Sequence edits at the interface between an antibody Fv and SirA

The starting design is an antibody Fv of 235 residues, and its target is the SirA protein from Pasteurellaceae, possibly a single domain of it. The Fv has no well-defined position on SirA, so none of its initial contacts can be trusted. All structures here are computed, and every effect on binding is a prediction drawn from them, not a measurement.

Target sequence: MQYRLDLTGYICPLPLLMARQVLDKLEKGAILTLFLNHTSAVTDFVSLCEQQGYQLISTENSADKFILTIKK

Starting design: VH: QVQLQQSGAEVKKPGESLKISCKGSGYSFTSDDIGWVRQMPGKGLEWMGIIDPHHSYIRYSPSFQGQVTISADKSISTAYMQWSSLKASDTAMYYCARVEIEPLSPFMWPLPSDFDIWGQGTMVTVSS VL: DIQMTQSPSTLSASVGDRVTITCRASQSIGSDLAWYQQKPGKAPKLLIYQASNLQSGVPSRFSGSESGTEFTLTISSLQPDDFATYYCQQNLVYPYTFGQGTKLEIK

Residues are numbered sequentially along each chain, not by an antibody scheme. Binder residues are labelled heavy-chain or light-chain, and each mutant is made from and compared with the reference, the best design so far.

(1) With heavy-chain D33L, the predicted hold of the binder on SirA loosens. The edit replaces a carboxylate in CDR-H1 with a hydrophobic branch. Neither version settles into a reliable pose, so contacts cannot explain the difference, and the starting design remains the reference.

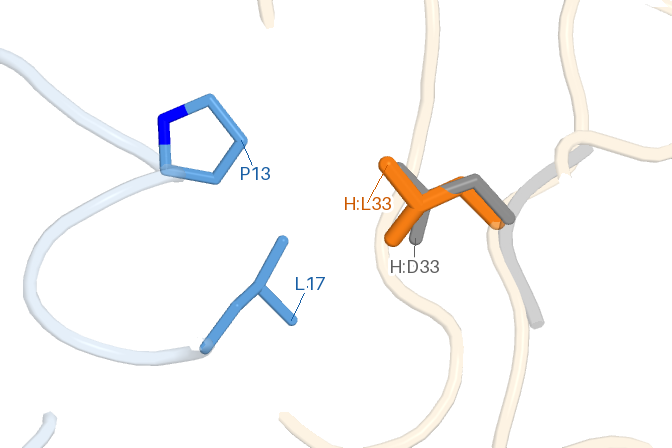
Heavy-chain D33L near target P13 and L17, with the old binder laid onto the new pose; in the close-ups the old side chain is gray, the new one orange and target residues blue. Throughout, dashed lines are the polar contacts of just the one model drawn; the text goes by what most predictions agree on, which may be fewer bonds.

(2) Carrying heavy-chain P110R, the Fv is predicted to be a far stronger binder than the reference. A defined pose appears, in which the new CDR-H3 arginine lies against target M1 and Y3. On either side, the backbones of heavy-chain F107, W109 and L111 hydrogen-bond to those of target D6, R4 and Q2, the alternating pattern of paired strands. Proline restricts the backbone and lacks an amide hydrogen, so its removal may permit this pairing, while the long arginine adds packing surface. This mutant becomes the reference.

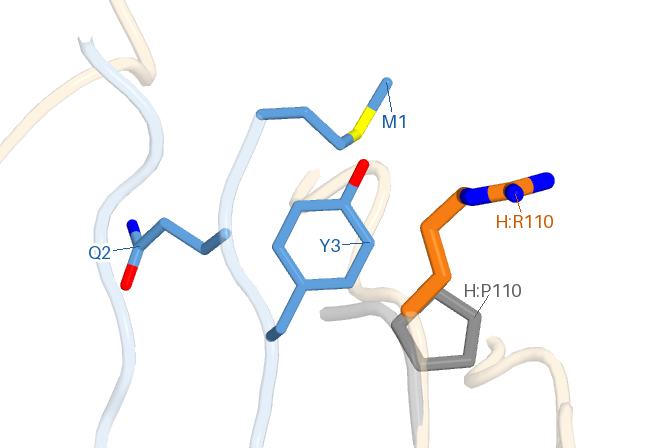
Heavy-chain P110R with target M1, Q2 and Y3.

(3) The predicted outcome of heavy-chain L104I + light-chain D32A is an essentially unchanged complex. In CDR-H3, isoleucine rests on target Y3 as leucine did. In CDR-L1, the aspartate only grazed target M1, and alanine makes no lasting contact. A conservative exchange and the loss of a marginal contact appear tolerable together, and neither edit is kept.

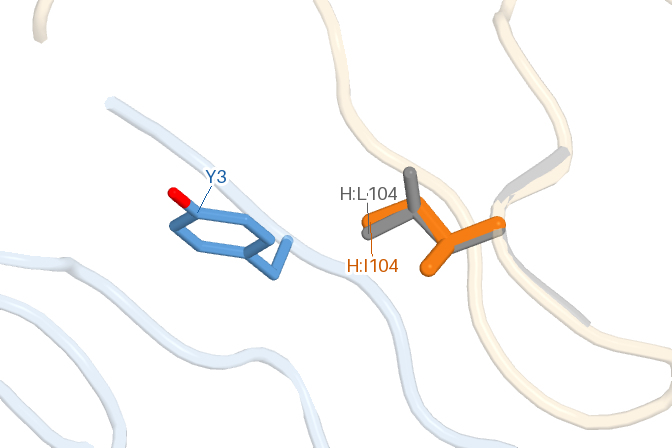
Heavy-chain L104I with target Y3.

(4) Heavy-chain R59H + W109Q, spanning CDR-H2 and CDR-H3, weakens predicted binding. The shorter, mostly neutral histidine gives up the arginine's salt bridge to target E60. Glutamine keeps the backbone bond to target R4 but loses the tryptophan's packing on R4 and D6, and heavy-chain Y57 also loses contact with R4. Either the broken ion pair or the reduced packing could be responsible. The reference is retained.

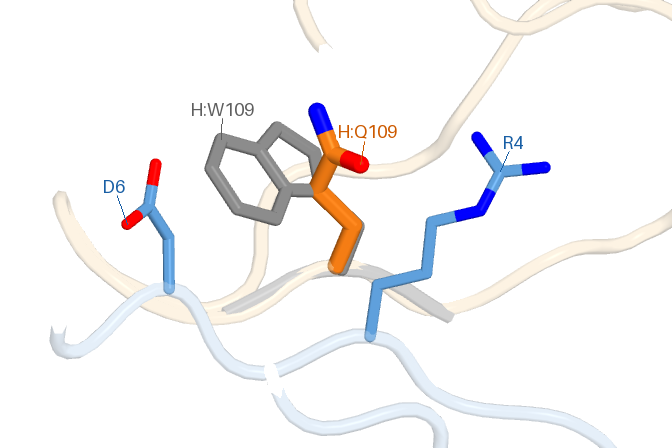
Heavy-chain W109Q with target R4 and D6.

(5) Once heavy-chain L111Q is introduced, the modelled interaction weakens sharply. Leucine lies across target Q2, Y3 and R4 on the paired strand. Glutamine preserves the backbone bond and packing at Q2, but leaves Y3 and meets R4 through a hydrogen bond instead. In this setting the polar contact seems a poor substitute for nonpolar cover, although the lost packing may not be the whole explanation. The edit is discarded.

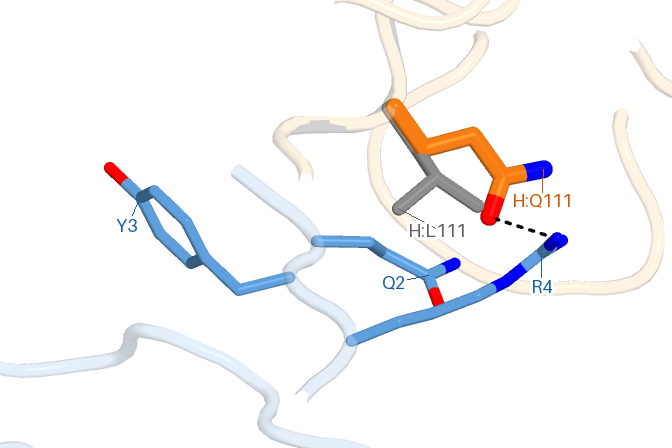
Heavy-chain L111Q with target Q2, Y3 and R4.

(6) With heavy-chain W109S + L111W, the predicted hold on the target loosens greatly. Both backbone bonds survive, but serine cannot cover target R4 and D6, and the new tryptophan reaches Q2 and R4 without touching Y3. Heavy-chain Y57 loses R4, while heavy-chain F107 shifts from target Y10 to L5 and M18. The two edits cannot be separated, but together they suggest that strand pairing also needs well-fitted side chains. Neither is carried forward.

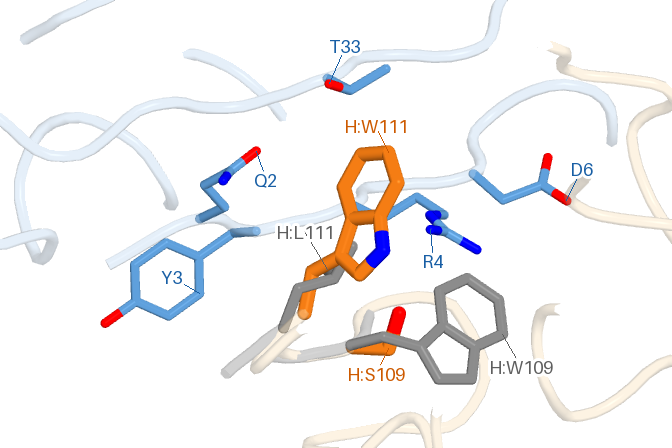
Heavy-chain W109S + L111W with target Q2, Y3, R4, D6 and T33.

(7) Carrying heavy-chain Y57W, the Fv is expected to bind about as well as the reference. Both CDR-H2 rings cover target R4, T33, F35 and I67 on the face of the sheet. Tryptophan adds a hydrogen bond to target E60, but heavy-chain R59 loses its salt bridge there and approaches the like-charged R4, and heavy-chain H55 stops packing on D6. Light-chain N91 gains a backbone hydrogen bond to target Q2, and light-chain L92 reaches I31. Gains and losses plausibly cancel, and tyrosine stays.

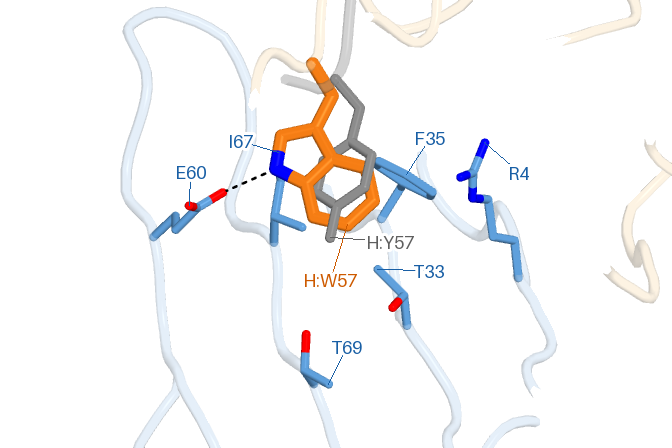
Heavy-chain Y57W with target R4, T33, F35, E60, I67 and T69.

(8) The computed outcome of heavy-chain H55N is a less stable complex. The CDR-H2 histidine hydrogen-bonds to target D6, packs on D6 and F35, and makes a backbone hydrogen bond to K65. Asparagine merely brushes F35 and K65. Although polar, it may be too short to span this site and hold that part of the loop against the target. Histidine is retained.

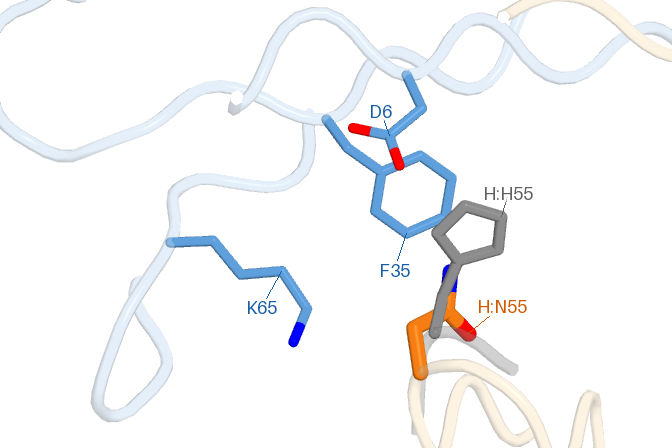
Heavy-chain H55N with target D6, F35 and K65.

(9) Heavy-chain D33Y + L111S, in CDR-H1 and CDR-H3, greatly weakens predicted binding. Tyrosine packs on and hydrogen-bonds to target R4 but cannot replace the aspartate's salt bridge, and serine keeps only the backbone bond to Q2. Heavy-chain D52 also loses its salt bridge and packing with R4, and heavy-chain H55 its packing on D6. New hydrogen bonds from heavy-chain Y57 to target E60 and light-chain N91 to Q2 do not make up the difference. Lost charge pairing and lost packing may both contribute, and the reference stands.

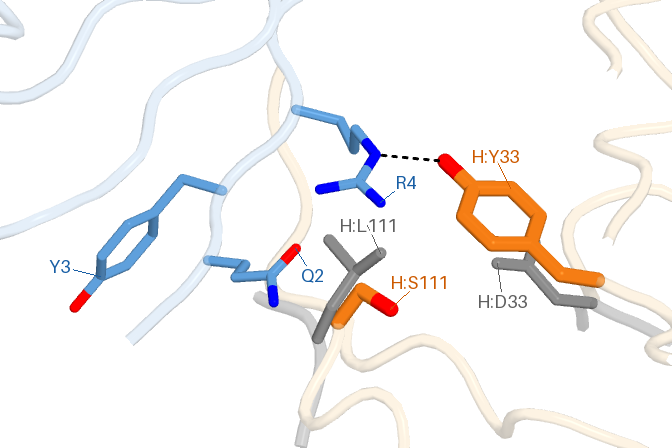
Heavy-chain D33Y + L111S with target Q2, Y3 and R4.

(10) Once heavy-chain F107M is introduced, the predicted interaction persists much as before. Methionine keeps the backbone bond to target D6 and the contact with Y10 in the following loop, and also reaches the helix residue M18. The added contact brings no evident benefit, and an aromatic ring seems dispensable here. The edit is not kept.

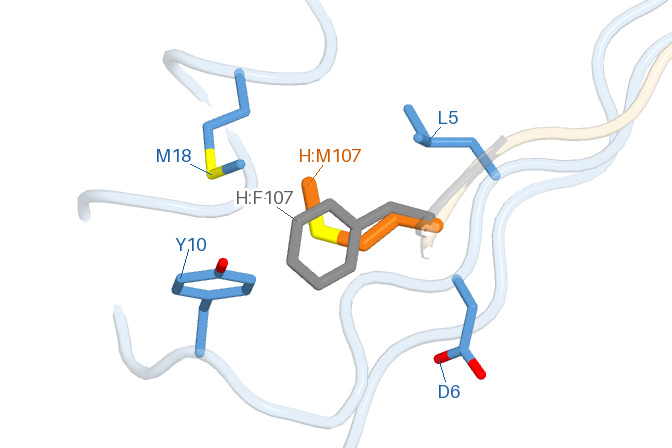
Heavy-chain F107M with target L5, D6, Y10 and M18.

(11) With heavy-chain M108F, the modelled hold on the target is essentially unchanged. Both CDR-H3 side chains occupy the hydrophobic patch formed by target Y3 and L5 on the strand and V22 on the helix. The patch appears to accept a flexible chain or a rigid ring equally well, and the reference keeps methionine.

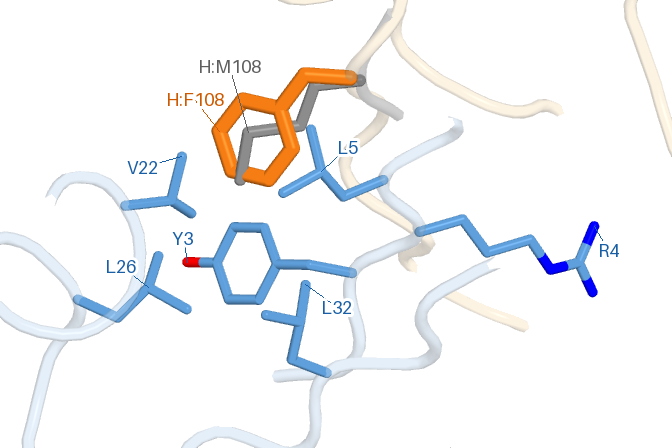
Heavy-chain M108F with target Y3, R4, L5, V22, L26 and L32.

(12) Carrying light-chain L92Y, the Fv is predicted to bind more strongly than the reference. The CDR-L3 leucine offers only a backbone hydrogen bond to target Q2. Tyrosine retains it, packs on G29 and I31, and hydrogen-bonds to the G29 backbone. A long ring with a polar tip probably suits this site because glycine leaves its backbone accessible beside a hydrophobic isoleucine. This mutant becomes the reference.

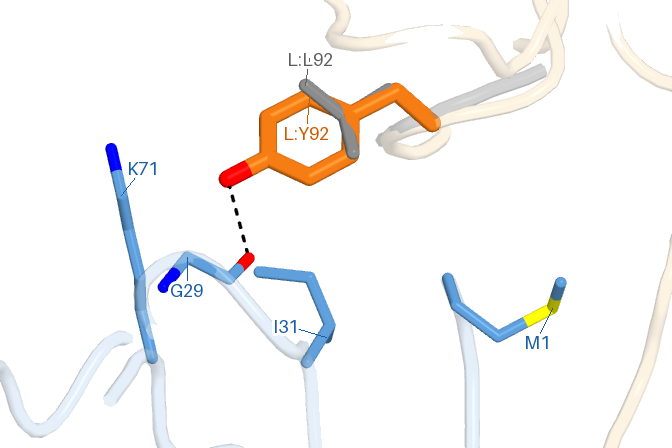
Light-chain L92Y with target M1, G29, I31 and K71.

(13) The predicted outcome of heavy-chain F107N + M108F is a more stable complex. Asparagine gives up target Y10 but keeps the backbone pairing with D6, packs on that residue and adds a hydrogen bond to its backbone. Phenylalanine covers the same Y3, L5 and V22 as methionine, and light-chain Q50 gains contact with target M1. Since M108F alone was neutral on the previous reference, the asparagine may be reinforcing the end of the paired strand, but it is never tested alone and the edits may cooperate. Both pass into the new reference.

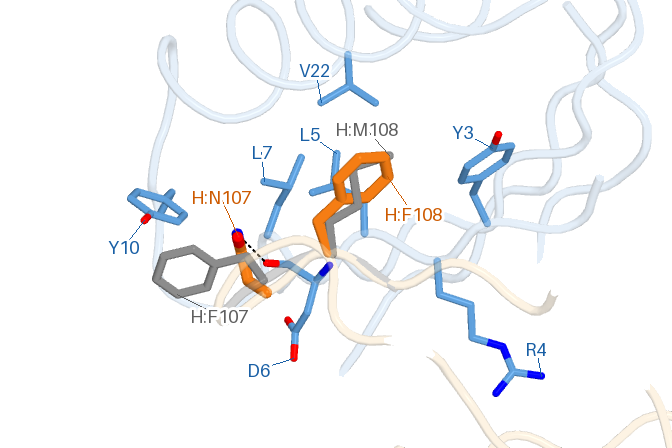
Heavy-chain F107N + M108F with target Y3, R4, L5, D6, L7, Y10 and V22.

(14) Heavy-chain H55E, in CDR-H2, leaves predicted binding about as it is. Unlike asparagine, glutamate preserves the packing on target F35 and the backbone hydrogen bond to K65, consistent with a need for reach. It gains a salt bridge to K65, but trades the hydrogen bond to D6 for packing against that like-charged residue. The electrostatic effects may offset each other, and histidine stays.

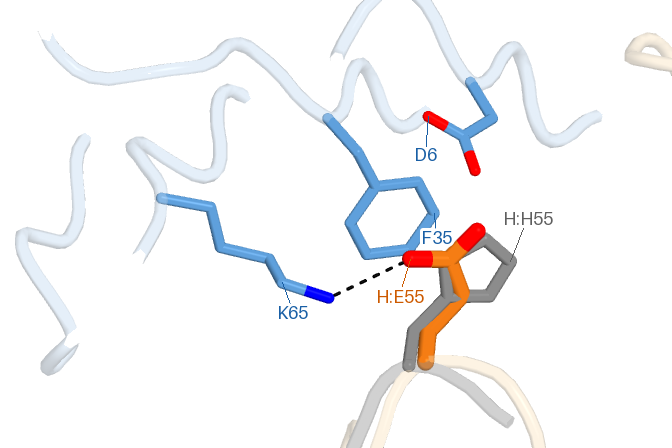
Heavy-chain H55E with target D6, F35 and K65.

(15) Once heavy-chain F108Y is introduced, the computed interaction remains largely unaltered. The ring still sits on target Y3, L5 and V22, and the added hydroxyl finds no hydrogen-bonding partner on the target. Nonpolar bulk appears to be what this patch uses, and phenylalanine is retained.

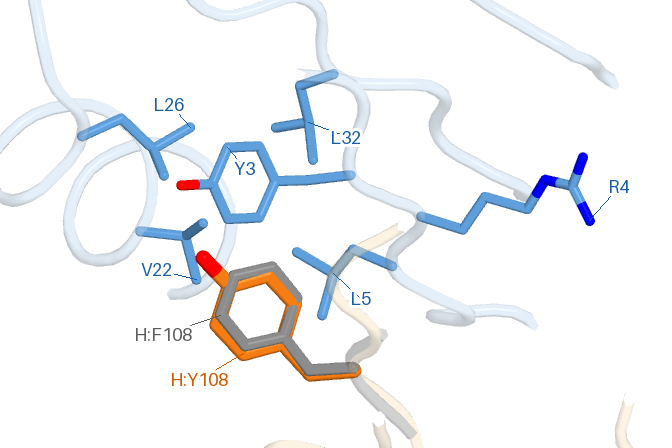
Heavy-chain F108Y with target Y3, R4, L5, V22, L26 and L32.

(16) With light-chain Q50M, the predicted hold on SirA is about the same. Both CDR-L2 side chains pack on target M1 at the start of the chain. Their similar length may matter more than their polarity at this contact, and the edit is not adopted.

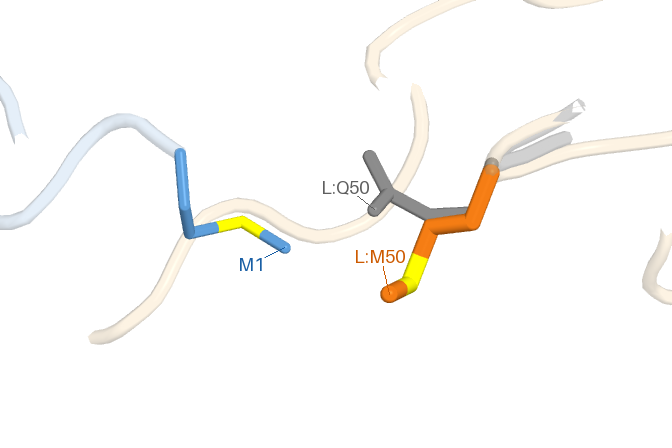
Light-chain Q50M with target M1.

(17) Carrying heavy-chain D52T + L111N, the Fv is expected to bind much like the reference. In CDR-H2, threonine still packs on target R4 and replaces the salt bridge with a hydrogen bond. Asparagine keeps the backbone bond and packing at Q2 but loses Y3 and R4, while heavy-chain Y57 and light-chain Y94 also lose their R4 contacts. The contacts do not explain why this is tolerated when the earlier mutants at heavy-chain 111 fared so poorly. The accompanying edit or the improved reference may compensate, so leucine cannot be called indispensable. Neither edit is kept.

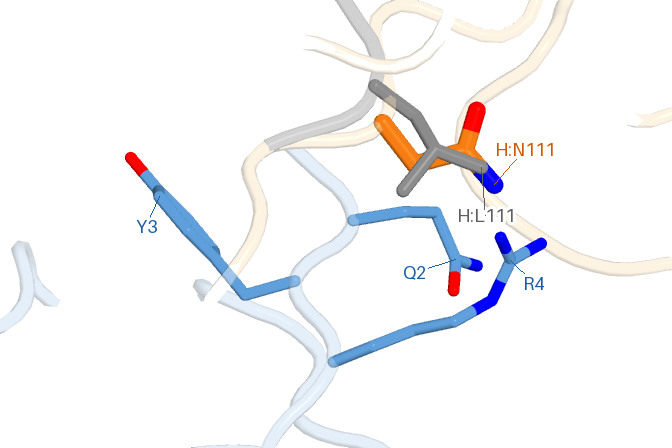
Heavy-chain L111N with target Q2, Y3 and R4.

(18) The modelled outcome of heavy-chain H54Y is a complex of about the same stability. Histidine and tyrosine each only skim target D6, so this CDR-H2 position probably lies too far toward the rim for the exchange to matter. The reference is unchanged.

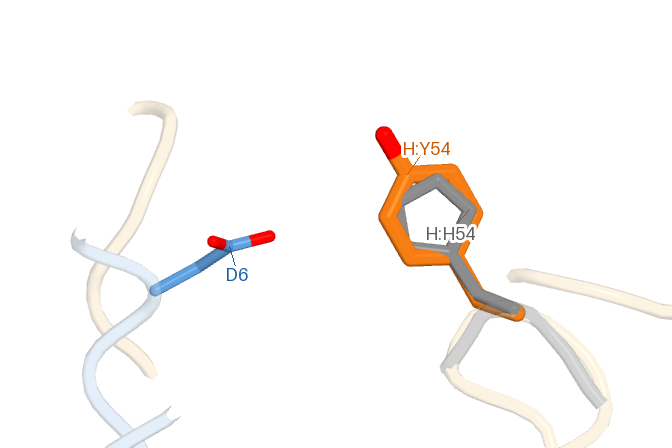
Heavy-chain H54Y with target D6.

The best design overall is mutant 13, which carries heavy-chain F107N + M108F + P110R and light-chain L92Y. It is predicted to bind far better than the starting design, and its modelled interface is well defined.

Final design: VH: QVQLQQSGAEVKKPGESLKISCKGSGYSFTSDDIGWVRQMPGKGLEWMGIIDPHHSYIRYSPSFQGQVTISADKSISTAYMQWSSLKASDTAMYYCARVEIEPLSPNFWRLPSDFDIWGQGTMVTVSS VL: DIQMTQSPSTLSASVGDRVTITCRASQSIGSDLAWYQQKPGKAPKLLIYQASNLQSGVPSRFSGSESGTEFTLTISSLQPDDFATYYCQQNYVYPYTFGQGTKLEIK

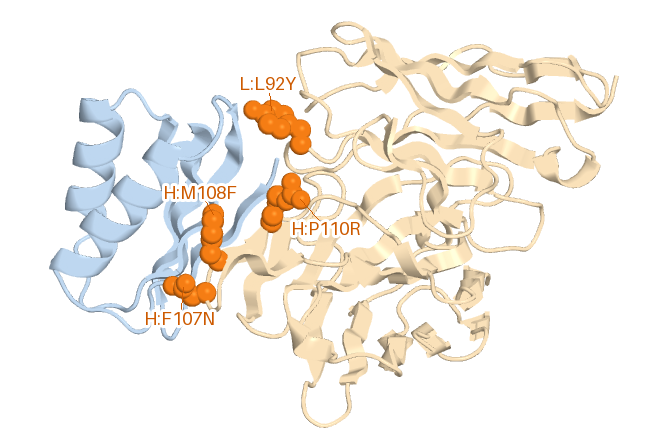
The whole final complex, with the target in pale blue, the binder in pale orange and the side chains that differ from the start as orange spheres.

The predictions favor a binder whose CDR-H3 pairs with the first strand of SirA, with the backbones of heavy-chain 107, 109 and 111 meeting target D6, R4 and Q2. Along this segment they favor arginine over proline at heavy-chain 110, a bulky, largely nonpolar residue at 108 against target Y3, L5 and V22, and asparagine at 107 when combined with phenylalanine at 108. Tryptophan at heavy-chain 109 and leucine at 111 are the safest choices, although asparagine at 111 is tolerated in one combination.

Around this core, the models favor an aromatic ring at heavy-chain 57 over the target sheet, a polar residue at heavy-chain 55 long enough to engage target F35 and K65, and tyrosine at light-chain 92 against target G29 and I31. Heavy-chain D33 and D52 pair with target R4, and heavy-chain R59 with E60, though none of these salt bridges is shown to be essential by itself. The changes to avoid, on these predictions, are asparagine at heavy-chain 55, glutamine at heavy-chain 111, and combinations that strip side-chain packing from the paired strand, even when its backbone bonds remain intact.